The target is the BT-3987-like N-terminal domain-containing protein from Bacteroides, possibly just one domain of it.

Target sequence: MKIRFYKLLTLSLLLIIGGACIEDNCDYDTLFPEEYNVVFALKNSLNETYIVDRSAETSIYTVTVLKGGAQPTMTGDVKIEPWTVEEIGDYGATIGRTYKLLPSTAYTLSETDLHFDGTVRGTDILVTFNQTAVYDFITNNSDAICVLPLRLVSQQNVDSEKESVLIEVKVK

Starting minibinder sequence: GEEEIKEKIKEKIEENKDKAQEAIKELFGDDIGPFANKLTLEDLLKILEKMSSKTRKKYLKKLEQ

In silico complex, binder last:
């Protein structure tokens, strides 16, 4: 009885004390630089391929935005936007590829401005492709790689290794 | 002692910053992953000074692996 009761009391005390965030893992706001309180990242890899199937009812690709950082409950704001023609052209030149930017008339984004209220760690953006517009663009630009390059932009931090997704778009 | 552990950790950080950053990520979890590789030497030394004795011992074990 005494030994079992002591173990139960010890466990209860640890749970109560642990809830107060007294250990070093609970002291994030004093351990890490403040610029890393909130850090956004894409879950998607930099290079992704999507195949538009004109026989399908819809063509939807999912981009997942993650909120990380040293302060998980702090609110955050992030935008997603396409690269410019100049930016994708310059990037392609550095890696020996000829990219053509998918025109804005060929796709829609379900959201572009995301707010994280401190309880949500991730959210999805749906990229809906206009099948006919994509097909026409690809067939008129067959000497190039058709791409939709998207980036995260925030006044808070973005993980530079996970800030962009380049969606190479193909047709069946 | 505590000062010996702290000096040993400081030497490990200065010898291999990349390993020191990875050990921080392993110790504190995935939420710091997006910035762990951005921590400067100065940042790591400041973090070391703020760590509890218990956490410093865990960190040293990670650095020695």
């Amino acid at each position: 009885m005494k030994i079992r009761f002591y173990k139960l009391l010890t466990l209860s005390l640890l749970l109560i004390i642990g809830g107060a965030c007294i250990e070093d893992n609970c002291d994030y706001d004093t351990l890490f630089p403040e610029e890393y309180n909130v850090v956004f990242a894409l879950k998607n890899s930099l290079n992704e391929t999507y195949i538009v199937d004109r026989s399908a009812e819809t063509s939807i690709y999912t981009v997942t935005v993650l909120k990380g950082g040293a302060q998980p409950t702090m609110t955050g704001d992030v935008k997603i936007e396409p690269w410019t023609v100049e930016e994708i052209g310059d990037y392609g030149a550095t890696i020996g590829r000829t990219y053509k930017l998918l025109p804005s008339t060929a796709y829609t984004l379900s959201e572009t401005d995301l707010h994280f209220d401190g309880t949500v760690r991730g959210t999805d953006i749906l990229v809906t492709f206009n099948q006919t517009a994509v097909y026409d663009f690809i067939t008129n630009n067959s000497d190039a790689i058709c791409v939709l390059p998207l980036r995260l932009v925030s006044q808070q931090n973005v993980d530079s290794e996970k800030e962009s997704v380049l969606i190479e778009v193909k047709v069946k | 002692g505590e000062e010996e552990i702290k000096e040993k950790i400081k030497e490990k950080i200065e010898e291999n910053k990349d390993k020191a950053q990875e050990a921080i990520k392993e110790l504190f979890g995935d939420d710091i992953g997006p910035f762990a590789n951005k921590l400067t030497l100065e940042d790591l030394l400041k973090i070391l000074e703020k760590m509890s004795s218990k956490t410093r011992k865990k960190y040293l074990k990670k650095l020695e692996q």

All the structures and effects described here are computed rather than measured, with each predicted complex scored where binder meets target.

## Candidate 1: I32E and D43N

With I32E and D43N, computed binding goes down sharply from the starting design, our first running best. The binder's Ile32 originally packs against the target's Phe32, while its Asp43 only grazes the target's Pro33. The variant has no reliable predicted placement. A charged glutamate plausibly suits an aromatic neighbor poorly, but the two substitutions cannot be judged separately.

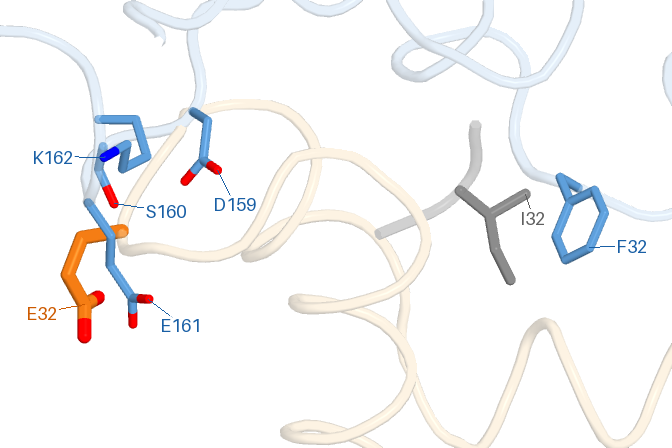
I32E, overlaid on the earlier pose, near the target's Phe32 and Asp159, with the old side chain gray, the new one orange and target residues blue. In every panel, a dashed line is a polar contact in that particular model; a bond that most other predictions lack is treated as absent in the text.

## Candidate 2: F35L and K54Q

Combining F35L and K54Q gives a far inferior score. The binder's Phe35, in helix 3, lies against the target's Phe32, Tyr36, Gly69 and Ala70, whereas its Lys54 hardly reaches the target's Glu23. No convincing complex emerges. The likelier cause is leucine covering less of that patch than a broad ring, though neither change is isolated.

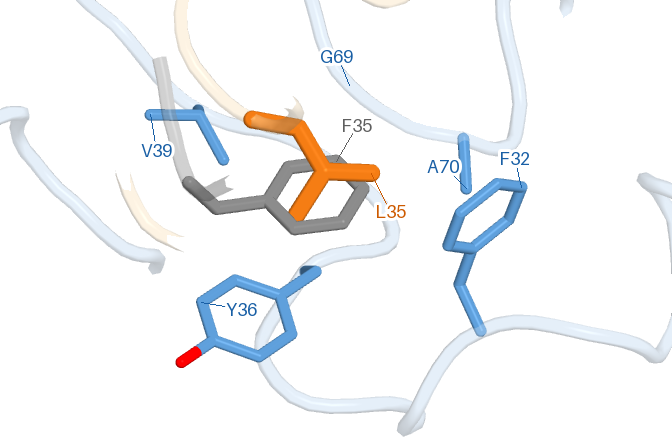
F35L with the target's Phe32, Tyr36, Val39, Gly69 and Ala70.

## Candidate 3: K38Y and K50L

K38Y and K50L together send computed binding steeply down. In the running best, the binder's Lys38 rests on the target's Tyr36, and its Lys50 touches the target's Leu31 and hydrogen-bonds to the backbone of Thr30. The variant's position is uncertain. Leucine cannot make that side-chain bond and tyrosine is bulkier than lysine, so either could be responsible.

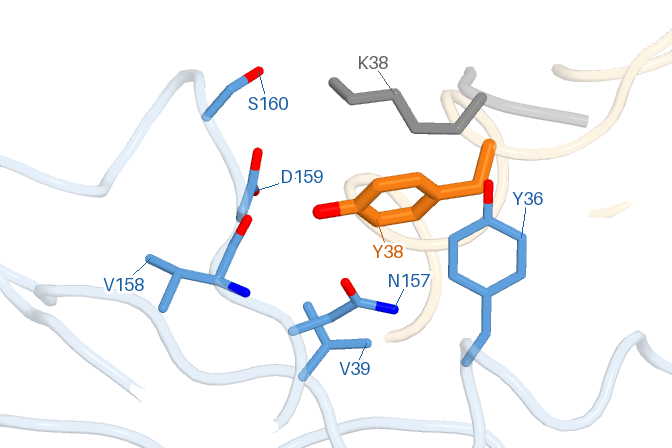
K38Y, overlaid on the earlier pose, near the target's Tyr36, Asp159 and Ser160.

## Candidate 4: F28P and I32M

The candidate carrying F28P and I32M is much inferior by the score. The binder's Phe28, in helix 2, packs against the target's Tyr28, Leu31 and Phe32, and makes a backbone hydrogen bond to that tyrosine. Proline removes the ring and tends to disrupt helices, while methionine alters the binder's neighboring contact with Phe32. Either may explain why the complex cannot be modelled with confidence.

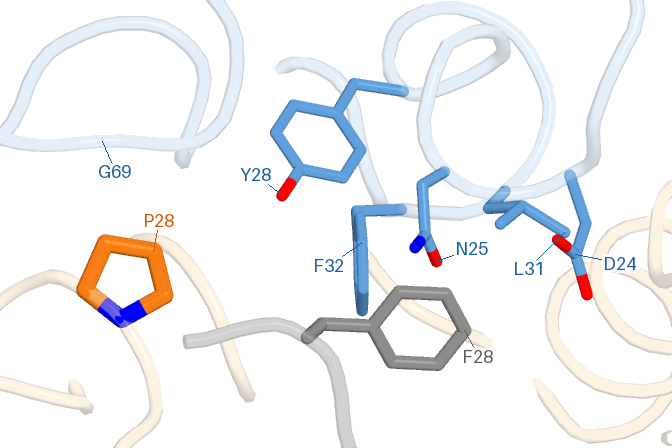
F28P, overlaid on the earlier pose, beside the target's Tyr28, Leu31 and Phe32.

## Candidate 5: K54E

K54E leaves computed binding about level, so the running best stays. The binder's Lys54, in helix 5, only brushes the target's Glu23, and glutamate makes no lasting contact. A hydrogen bond from the binder's Ser52 to the target's Asp24 also disappears. Tolerating a charge reversal suggests that position 54 contributes little.

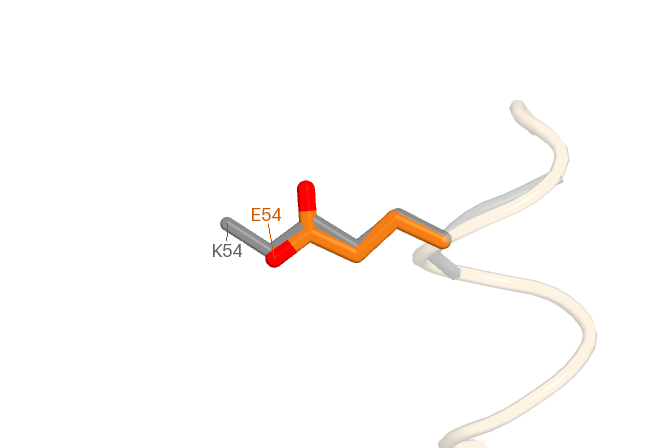
K54E, with the old binder overlaid on the new pose and no target residue close enough to draw.

## Candidate 6: P34N and I47Y

Computed binding falls a long way with P34N and I47Y. The binder's Pro34 sits against the target's Val39 and Asp159, and its Ile47, in helix 4, against the target's Leu31 and Phe32. The variant finds no dependable pose. Polar asparagine may be a poor partner for valine, or tyrosine may crowd the space that isoleucine fills.

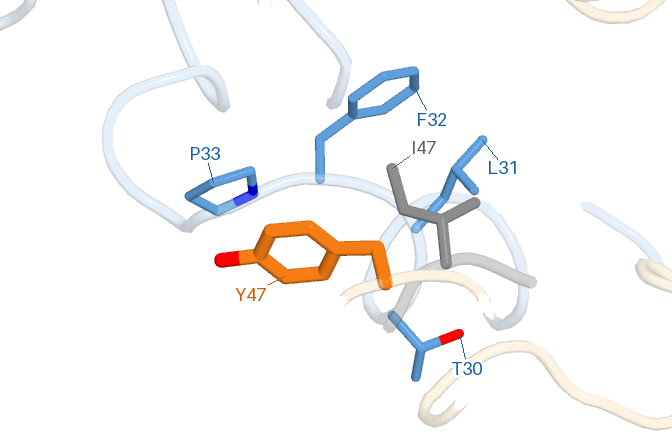
I47Y with the target's Thr30, Leu31, Phe32 and Pro33.

## Candidate 7: F28M and D43Y

By the score, F28M with D43Y is far inferior. Methionine replaces the binder's ring against the target's Tyr28, Leu31 and Phe32, and a large tyrosine replaces an aspartate that scarcely meets the target's Pro33. With no trustworthy complex to inspect, this pair alone cannot show which matters more.

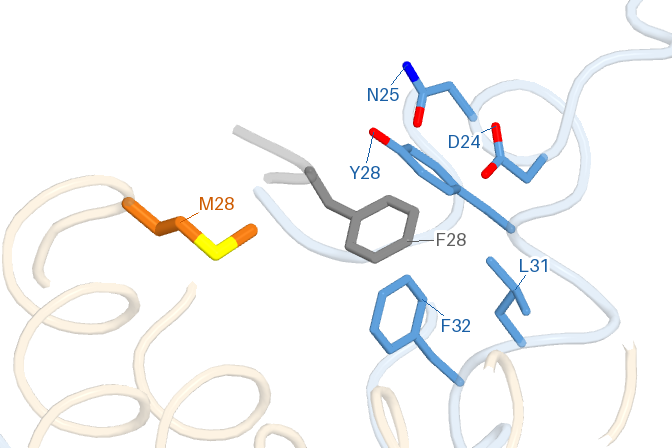
F28M, overlaid on the earlier pose, near the target's Tyr28, Leu31 and Phe32.

## Candidate 8: T55A

On its own, T55A brings computed binding down. The binder's Thr55 hydrogen-bonds to the target's Asp24, but alanine has no hydroxyl and merely skims the target's Asn25. The binder's Ser52 loses its bond to Asp24 as well. Since that second loss costs little in candidate 5, the missing polar side chain at position 55 is the likelier explanation.

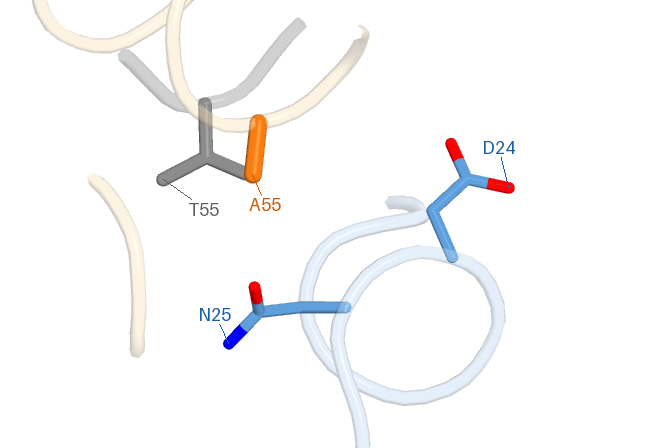
T55A near the target's Asp24 and Asn25.

## Candidate 9: L39Y

The single substitution L39Y is inferior by a wide margin in the score. The binder's Leu39 sits in a loop and nestles against the target's Pro33 and Tyr36. With tyrosine there, the binder no longer settles into a credible pose. The site probably lacks room for a long, rigid aromatic side chain.

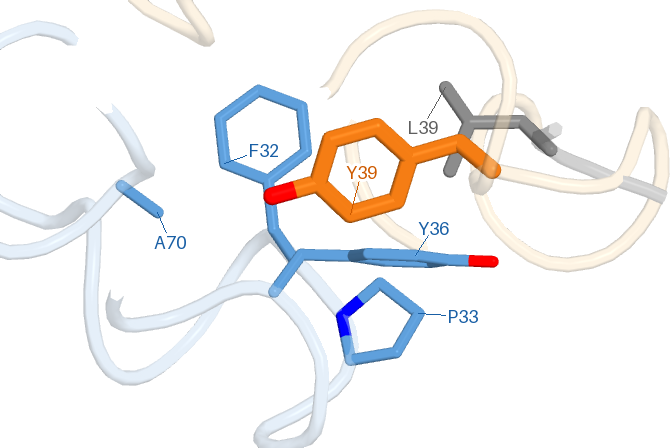
L39Y, overlaid on the earlier pose, beside the target's Phe32, Pro33, Tyr36 and Ala70.

## Candidate 10: P34L

With P34L, computed binding goes up greatly, and this becomes the running best. Where the binder's proline meets the target's Val39 and Asp159, leucine keeps Val39 and reaches Lys67 and Gly68 on a target strand. The binder's Ile32 also gains contact with the target's Ala70, and its Lys38 forms a salt bridge with the target's Glu161. A larger nonpolar side chain appears to cover surface that proline leaves unused.

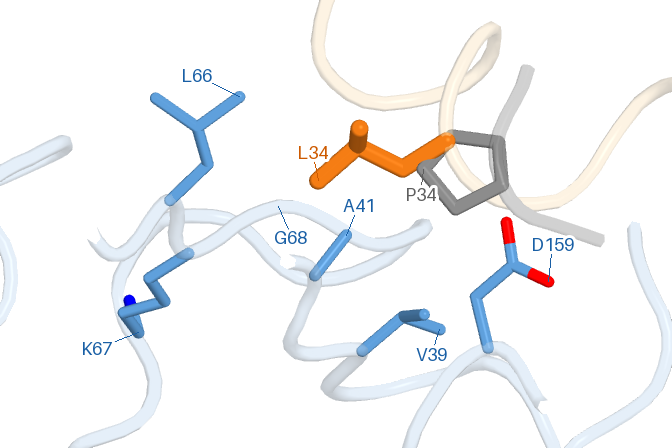
P34L with the target's Val39, Lys67, Gly68 and Asp159.

## Candidate 11: F28M

Applied alone to the new running best, F28M proves far inferior by the score. The binder's Phe28 here contacts the target's Leu31 and Phe32, and methionine touches both plus Tyr28. Elsewhere, however, the binder's Asn37 loses a hydrogen bond to the target's Glu161, and its Leu39 and Asp43 lose contact with the target's Pro33. A flexible chain may seat the binder less well than a flat ring.

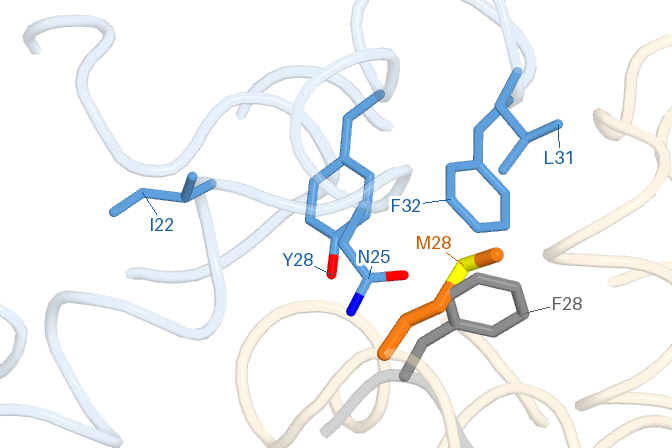
F28M among the target's Tyr28, Leu31 and Phe32.

## Candidate 12: E2D

Computed binding is essentially unchanged by E2D, which is not kept. Binder position 2, in helix 1, makes no persistent target contact as either glutamate or aspartate. Shortening a side chain away from the interface while keeping its charge would be expected to do little.

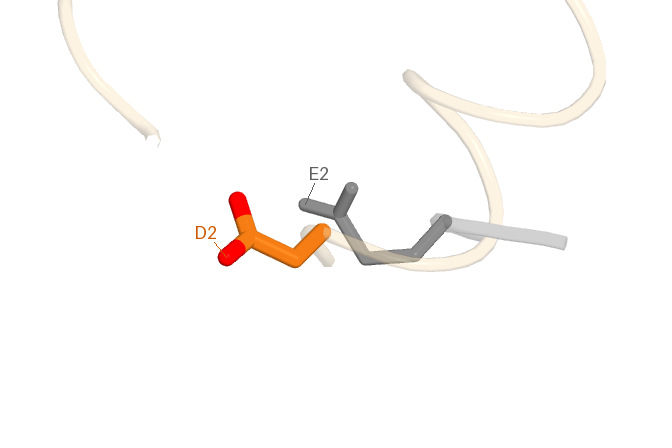
E2D, with no target residue near enough to be drawn.

## Candidate 13: D31N and L34F

Together, D31N and L34F are superior by the score, and both join the running best. At binder position 31, asparagine keeps the backbone-to-backbone hydrogen bond with the target's Gly69 but gives up aspartate's salt bridge to Arg121. The binder's Phe34 retains leucine's contacts with the target's Val39, Lys67 and Gly68, and extends to Phe40, Ala41 and Leu66. Wider nonpolar coverage could explain the gain, although the pairing prevents crediting either substitution.

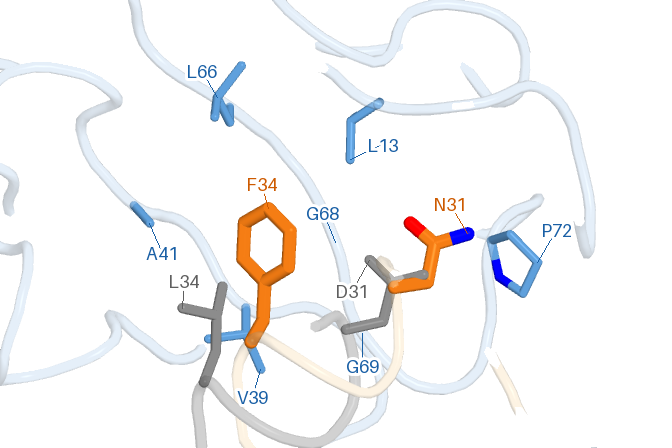
L34F and D31N with the target's Val39, Ala41, Leu66, Gly68 and Gly69.

## Candidate 14: F34Y and L39F

F34Y paired with L39F drives computed binding far down, and no clear binding pose remains. Tyrosine adds a hydroxyl where the binder's Phe34 meets nonpolar target residues such as Ala41 and Leu66. Phenylalanine puts a ring where the binder's Leu39 fits against the target's Pro33 and Tyr36. That echoes candidate 9, but the hydroxyl could also be at fault.

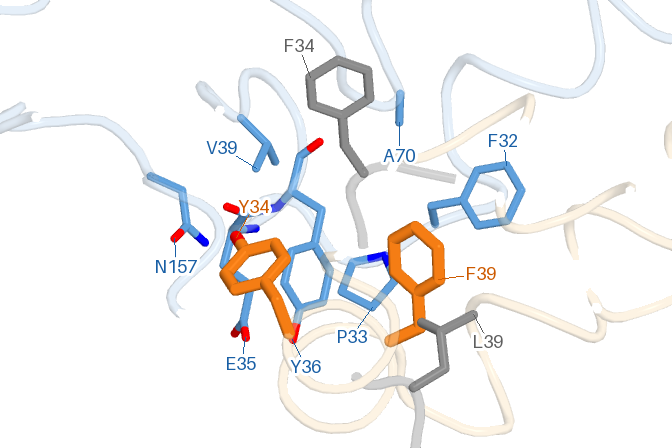
F34Y and L39F, overlaid on the earlier pose, near the target's Pro33, Tyr36 and Val39.

## Candidate 15: I32V and T55Q

Computed binding goes up with I32V and T55Q, and both are carried forward. The binder's Val32 keeps isoleucine's packing on the target's Tyr28 and Phe32 but no longer reaches Ala70. Its Gln55, though still polar, lacks threonine's hydrogen bond to the target's Asp24 and only just touches Leu31. These contacts do not explain the improvement, and neither substitution is tested alone.

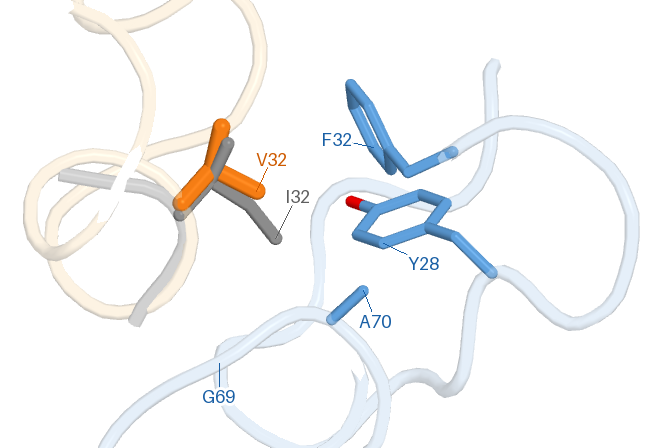
I32V with the target's Tyr28, Phe32, Gly69 and Ala70.

## Candidate 16: F28M

In this background, F28M scores as greatly inferior to the running best. Like the binder's Phe28, methionine packs on the target's Tyr28, Leu31 and Phe32, and it even adds a backbone hydrogen bond to Tyr28. The contacts alone do not account for the drop. Together with candidate 11, it suggests that the ring's shape matters more than which residues it touches.

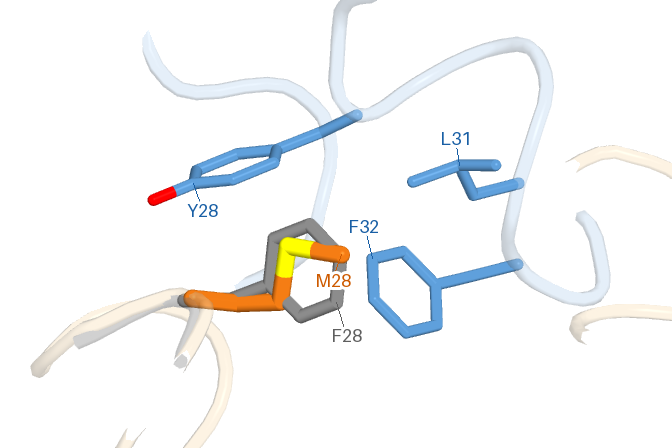
F28M, with the old binder overlaid on the new pose, beside the target's Tyr28, Leu31 and Phe32.

## What the predictions favor

The best design overall is candidate 15, which carries D31N, I32V, P34F and T55Q. Its computed binding is far above the starting design's, and its interface is predicted with confidence.

Final sequence: GEEEIKEKIKEKIEENKDKAQEAIKELFGDNVGFFANKLTLEDLLKILEKMSSKQRKKYLKKLEQ

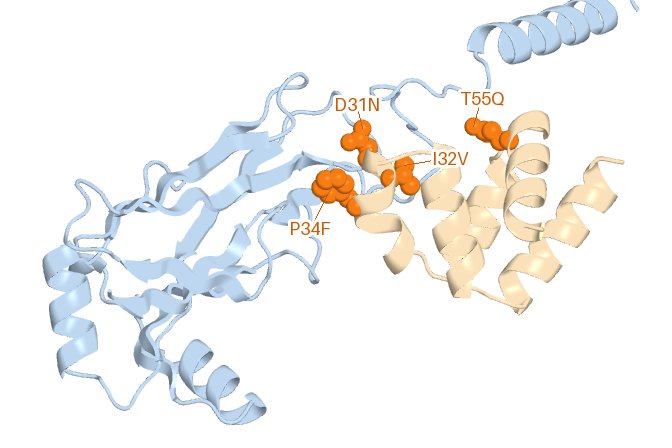
The whole final complex, with the target pale blue, the binder pale orange and side chains that differ from the start as orange spheres.

The predictions favor nonpolar coverage of two target surfaces. On the loop containing Tyr28, Leu31, Phe32, Pro33 and Tyr36, the clearest preferences are phenylalanine at binder position 28 and leucine at 39. The binder's Ile24, Val32, Phe35 and Ile47 complete this packing, although their individual contributions are not isolated. On the strands bearing Val39, Ala41 and Leu66 through Gly68, the target favors a large hydrophobic residue at binder position 34: leucine clearly beats proline, and the best design uses phenylalanine.

Polar contacts line the edges. The binder's Asn31 hydrogen-bonds to the backbone of the target's Asp24 and Gly69, its Asn37 to Glu161, and its Lys50 to the backbone of Thr30. Its Lys38 bonds to the target's Ser160 and forms a salt bridge with Asp159. The best design manages without the original links from binder position 31 to Arg121 and from 55 to Asp24.

The predictions argue against methionine at binder position 28, tyrosine at 39 and alanine at 55. With less certainty, because they appear only in pairs, they also discourage proline at 28, a charge at 32, polar groups at 34, a smaller side chain at 35, phenylalanine at 39, extra bulk at 47 and replacing the lysines at 38 and 50.